Designing a minibinder for ribosomal RNA small subunit methyltransferase D

The target is ribosomal RNA small subunit methyltransferase D from Gammaproteobacteria.

Target sequence: MGQLRIIAGQWRGRKLPVADLPGLRPSADRIRETLFNWLAPDIVGARCLDLFAGTGALGLEALSRGAAHCQFVEHQGPAADLLRQALITLNAGSLGEIHLEDAGKFLARGKQDPFDLVFLDPPFASNLLDAALTQLTDSPLLSPNALIYLEYAPTQSPCIPAHWQQYRSKKSAGVVYELYRKETP

Starting binder sequence: MLEAFIRAERAIYERYGPDSEESRRLLERLVRNFREEFEKYGDDIEKLREALREIAERRKNALAQ

Co-folded model of the target and the binder:
Amino acid sequence: MGQLRIIAGQWRGRKLPVADLPGLRPSADRIRETLFNWLAPDIVGARCLDLFAGTGALGLEALSRGAAHCQFVEHQGPAADLLRQALITLNAGSLGEIHLEDAGKFLARGKQDPFDLVFLDPPFASNLLDAALTQLTDSPLLSPNALIYLEYAPTQSPCIPAHWQQYRSKKSAGVVYELYRKETP
Amino acid sequence: MLEAFIRAERAIYERYGPDSEESRRLLERLVRNFREEFEKYGDDIEKLREALREIAERRKNALAQ
């Protein structure tokens, strides 16, 4: 059984079990550390969306570092169950909400307070990233100056909206990870 | 919750200054996401900054007694 380690914040050093499911892999500790260093001025009080939650590594780290709330979307039942257990273990049930459903269906419902931070880390062997980008491009689900995080393979060419500004970009060991800021109209 | 807001405001102020985009984004995010606590500051986020600092000072003084 693998483990997810919380890197910093109120739960620093906590280890949580993760499911051993095909395609279910947490972002590397090094990538998460870099991302949350980039997010430091924007994390406290933020509403977050972990749209392809998996283990919940991104959303849980955000909550640990002071995010106000995180919506976790995960389509696999066993992964969602472990994530629910993680929120219970962390005594964080009021900070997180888990949606066992398809990411596209979640975005289409659109009845949510806007998100300040959105994490897009879908499986690399899919077209889910471009689908999510299309649904989010001018969505009222994004607050003013929202930050959108993408992980993708170097062989992919994500269709980034032209009015989103690339804030950070880094490539390491077969992963491209980037942070974009939505410009206020 | 309030402790985290006070720490974040201080850290951003020390690193980026009070007129920074980072400071403005924090305060606007707090007004937007914590309406019951902070909606009254929506027209003047500088008053929110001052209120956070006043709350921190009051709590520090209460603990010293």

All structures here are predicted, and every binding outcome is computed from them rather than measured.

1. Problem: How does I45E/R59W, in helix 3 of the starting binder, affect predicted binding? Solution: Predicted binding is stronger, and this variant becomes the running best. Neither position had a steady target contact. E45 still has none, but W59 packs against target V44 and G45. The pose shifts: binder F5, A8 and I12 leave target V44 and P41, while binder A62 reaches V44 and binder R29 gains a salt bridge to target D116. A broad indole suits a valine and the exposed backbone of a glycine, so W59 is the likelier cause, although it is not tested alone.

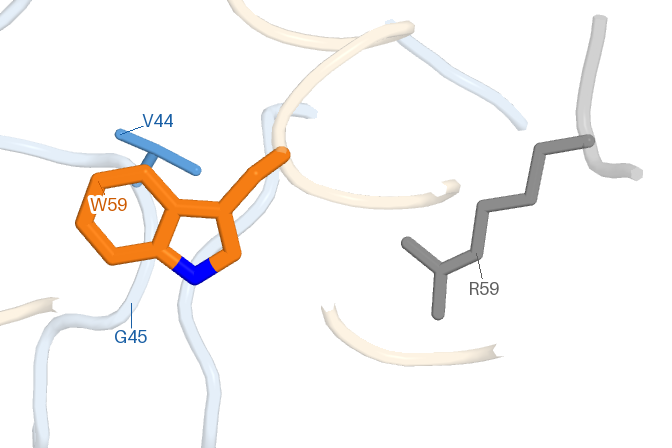
R59W beside target V44 and G45, with the old binder laid onto the new pose; in close-ups the old side chain is gray, the new one orange and the target blue. Dashes in these pictures mark polar contacts in a single prediction; the text counts only contacts that most of the models share.

2. Problem: What follows from Y16F/N33D, in binder helices 1 and 2? Solution: The pair is predicted to impair binding severely. Y16 packed against target P41, and N33 hydrogen-bonded to the backbone of target G45. The variant cannot be placed reliably, so its contacts are unknown. Aspartate lacks asparagine's hydrogen-bond donor and adds charge near an acidic surface, which may explain the loss, but Y16F could contribute.

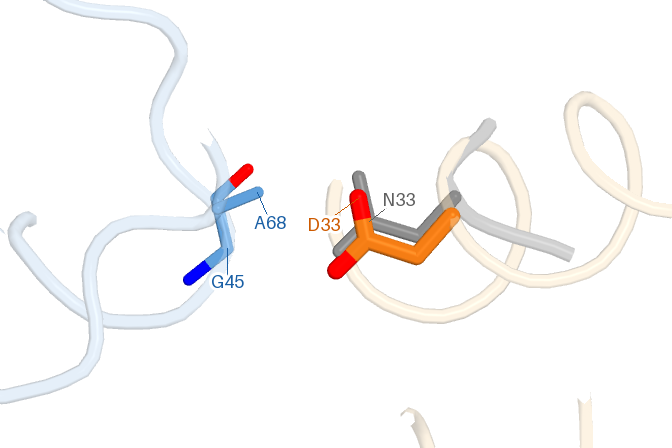
N33D near target G45 and A68, with the variant laid onto the earlier pose.

3. Problem: How does the binder fare with Y16F in helix 1 and L26M/R32A in helix 2? Solution: Predicted binding is much weaker. F16 keeps the packing against target P41, and M26 rests against target P41 and V44, which leucine only grazed. A32, however, gives up arginine's salt bridge to target D116. Losing that charge pair plausibly outweighs the added packing, though the three effects cannot be separated.

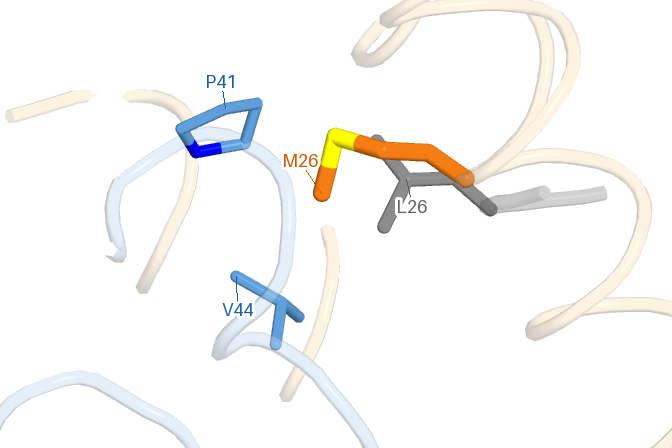
L26M beside target P41 and V44.

4. Problem: What is the effect of R29I/A62E, in binder helices 2 and 3? Solution: It is predicted to be strongly deleterious. R29 hydrogen-bonded to the backbone of target D42 and V44 and paired with target D116, while A62 packed against V44. No dependable pose emerges for the variant. Either mutation could be responsible: isoleucine cannot make arginine's polar contacts, and glutamate puts a charge where a methyl group met a nonpolar side chain.

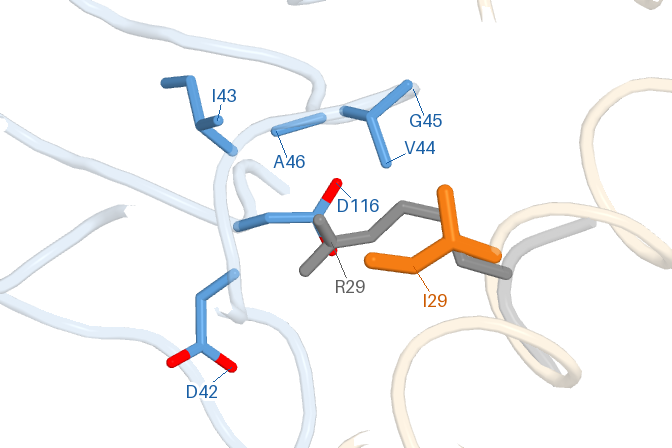
R29I near target D42 to A46 and D116, with the variant laid onto the earlier pose.

5. Problem: Binder helix 2 receives E21G/E22I/L26I. What happens? Solution: Predicted binding is far weaker. G21 loses a marginal contact with target P185, and I22 only brushes target P41, against which glutamate packed. I26 now packs against P41, but binder L63 loses target V44. Glycine and β-branched isoleucine favor helices less than the residues they replace, so a disturbed helix is one possible explanation.

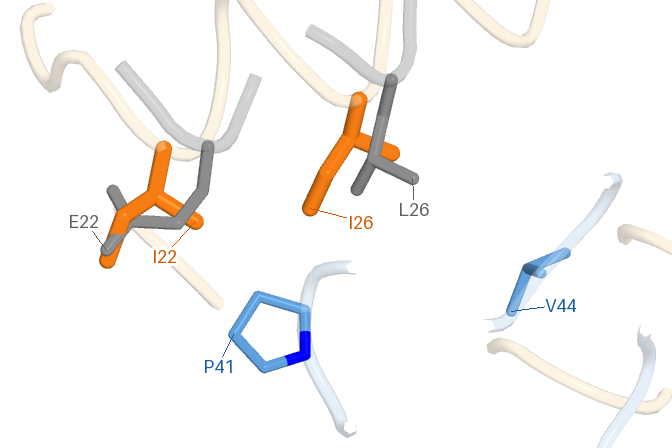
L26I and E22I near target P41 and V44.

6. Problem: What comes of L26A/E37K in binder helix 2 together with D43G in the following loop? Solution: This set is predicted to improve binding and becomes the running best, keeping I45E/R59W. A26 gives up leucine's faint contact with target P41 and V44, and positions 37 and 43 have no steady contact before or after. Binder R29 rearranges, moving its salt bridge from target D116 to D42 and its backbone hydrogen bond from target D42 to P41. A smaller residue at 26 may give R29 room, and removing two acids may suit this acidic site, but neither idea is tested separately.

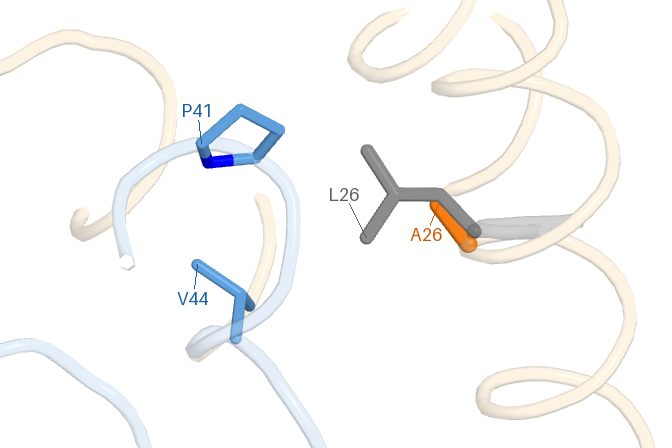
L26A near target P41 and V44.

7. Problem: How does I6E/S23A/R24K, in binder helices 1 and 2, compare with the running best? Solution: It is predicted to be neutral and is not kept. None of these positions holds a target contact with either side chain, which probably explains why even replacing isoleucine with a charged residue is tolerated.

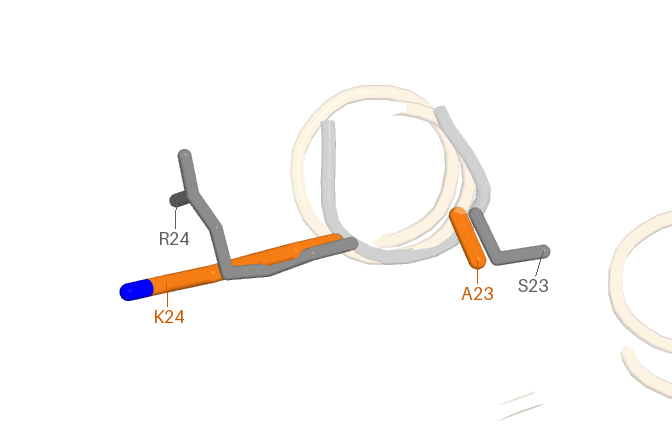
R24K and S23A, with no target residue close enough to draw.

8. Problem: What does E9Q in binder helix 1 do alongside E54K/A56S in helix 3? Solution: Predicted binding is essentially unchanged, and the running best stays. All three positions lack steady target contacts in both designs. Binder R58 stops packing against target L95 at little apparent cost. The added positive charge brings no gain, so net charge alone seems a poor guide.

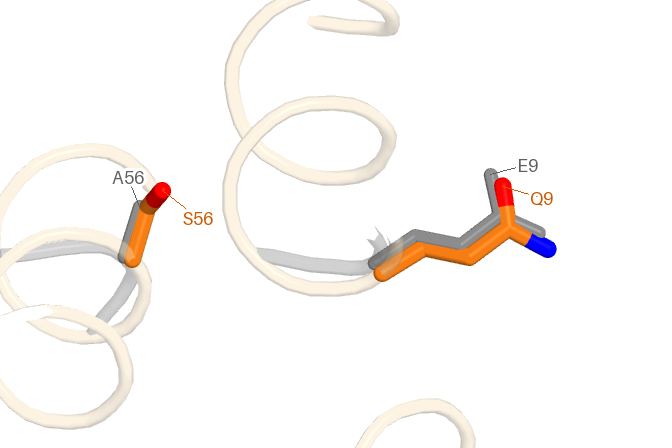
E9Q and A56S, with no target residue within drawing range.

9. Problem: What is expected of S23A/E50A, in binder helices 2 and 3? Solution: The predicted effect is neutral, so neither mutation carries forward. Alanine generally favors helices, but neither position engages the target before or after, and any local stabilization goes unrewarded.

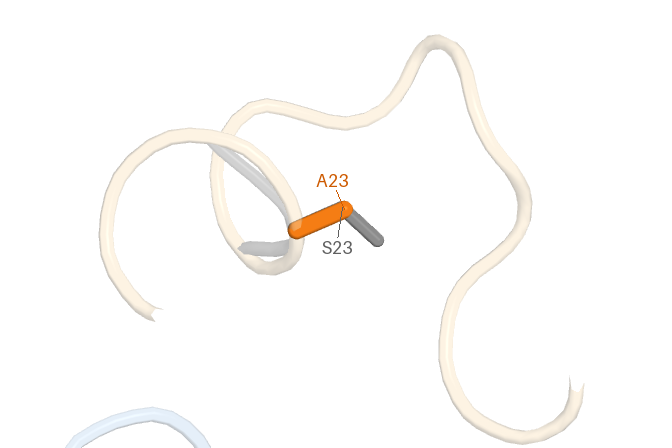
S23A, with no target residue near enough to show.

10. Problem: Y16I/R32H/A62L changes one residue in each binder helix. What is the result? Solution: The combination is predicted to impair binding greatly. In the running best, Y16 packs against target P41 and hydrogen-bonds to the backbone of target A40; I16 does neither. H32, shorter than arginine and usually uncharged, loses the salt bridge to target D116. L62 keeps target V44 and adds G66, but binder R29 and R58 lose backbone hydrogen bonds to target P41 and L63, respectively. The extra nonpolar contact apparently cannot repay these losses.

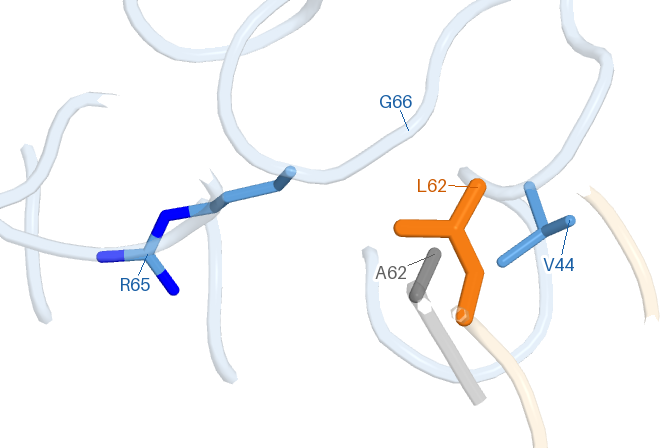
A62L beside target V44, R65 and G66.

11. Problem: How does the binder respond to E21P/S23A in helix 2 and I55V in helix 3? Solution: Predicted binding stays about level, and the variant is set aside. No steady target contact exists at these positions before or after. Proline often disrupts helices, but position 21 lies near the start of its helix, where it is more easily accommodated.

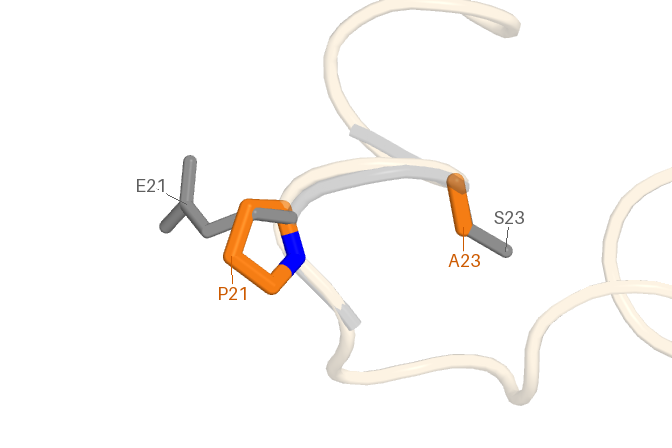
E21P and S23A, with no target residue close enough to draw.

12. Problem: What follows from A62Y/L63Y, at the end of binder helix 3? Solution: These mutations are predicted to be highly deleterious. Both original residues packed against target V44, as do both tyrosines. Y62 also packs against target A40 and I43 and hydrogen-bonds to the A40 backbone. Meanwhile, binder Y16 loses its own bond to A40, binder R58 loses its bond to target L63, and binder R29 stops packing against target G45. The bulky rings seem to gain contacts by displacing established ones.

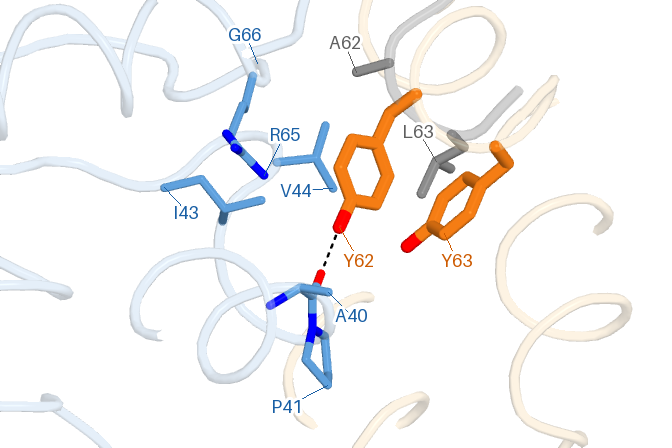
A62Y and L63Y near target A40, P41, I43, V44, R65 and G66.

13. Problem: What does E50A/E54K, in binder helix 3, do to predicted binding? Solution: It makes no appreciable difference, and the running best stands. Neither the glutamates nor their replacements contact the target steadily. As in variants 8 and 9, removing negative charge here offers no predicted benefit.

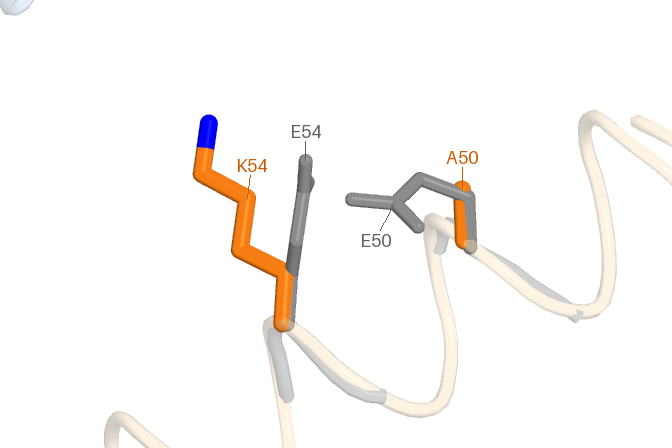
E50A and E54K, with no target residue within drawing range.

14. Problem: How does E21P/S23A/F38M, all in binder helix 2, fare? Solution: The variant is predicted to be neutral and is not adopted. The mutated positions remain without steady target contacts, and methionine preserves the nonpolar character of position 38. Binder E28 gains a hydrogen bond to target N145, showing that an extra bond need not strengthen predicted binding.

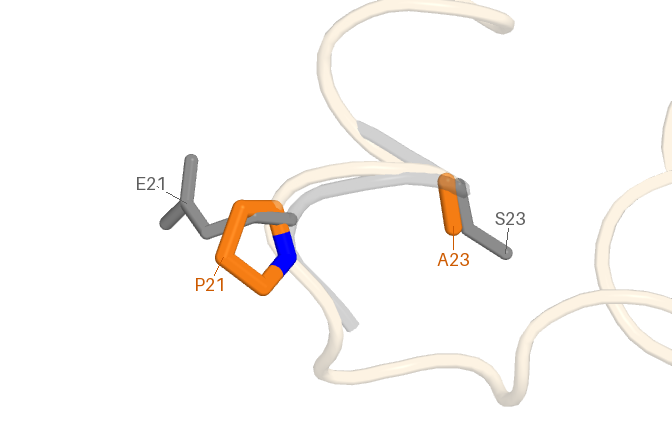
E21P and S23A, with no target residue near enough to show.

15. Problem: What is the effect of R25Y/E28Y in binder helix 2? Solution: Predicted binding is weaker. Y25 still packs against target N145 and removes a like-charge approach to target R181, but it forfeits the salt bridge to target D42. Binder R29 loses its bridge to D42 too. Position 28 merely trades a glancing contact with N145 for one with target P144. Pairing with D42 probably matters more than relieving the repulsion.

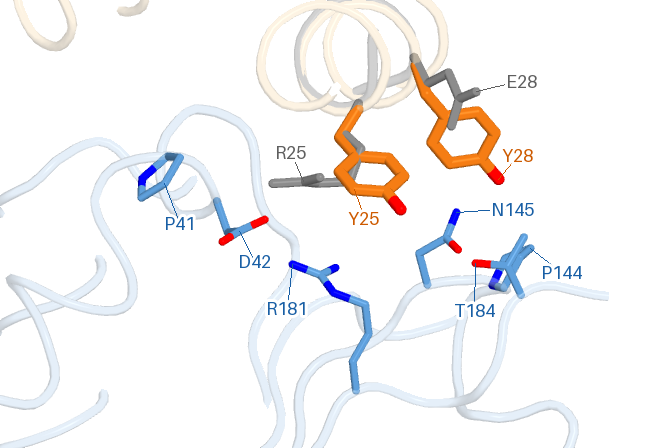
R25Y and E28Y near target P41, D42, P144, N145, R181 and T184.

The best design overall is variant 6, carrying L26A/E37K/D43G/I45E/R59W. Its interface is modelled with confidence, and its predicted binding is much stronger than that of the starting binder.

Final binder sequence: MLEAFIRAERAIYERYGPDSEESRRALERLVRNFREKFEKYGGDEEKLREALREIAERWKNALAQ

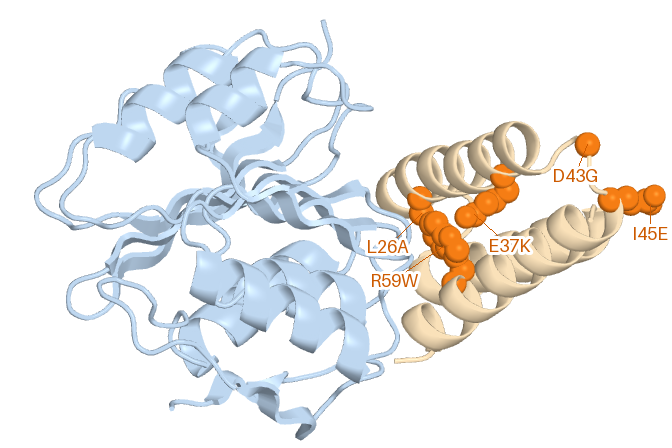
The final complex, with the target pale blue, the binder pale orange and side chains that differ from the start as orange spheres.

The predictions favor a binder that surrounds the target stretch from A40 to A46 with nonpolar packing and backbone hydrogen bonds. Binder W59 covers target V44 and G45, helped at V44 by a small A62 and an aliphatic L63. Binder Y16 and E22 pack against target P41. Side chains that can donate hydrogen bonds suit the exposed target backbone: binder Y16 at A40, R29 at P41 and V44, N33 at G45, and R58 at L63 and A67. The target's acids favor arginines, with binder R25 and R29 pairing with D42 and binder R32 with D116.

Because the mutations come in groups, individual preferences remain inferences. The predictions argue against replacing the arginines at binder positions 25, 29 and 32, placing acids at 33 or 62, or crowding 62 and 63 with larger side chains. Alanine at 26 appears sufficient. Changes away from the interface, such as those at 23, 50 and 54, are tolerated but add little to predicted binding.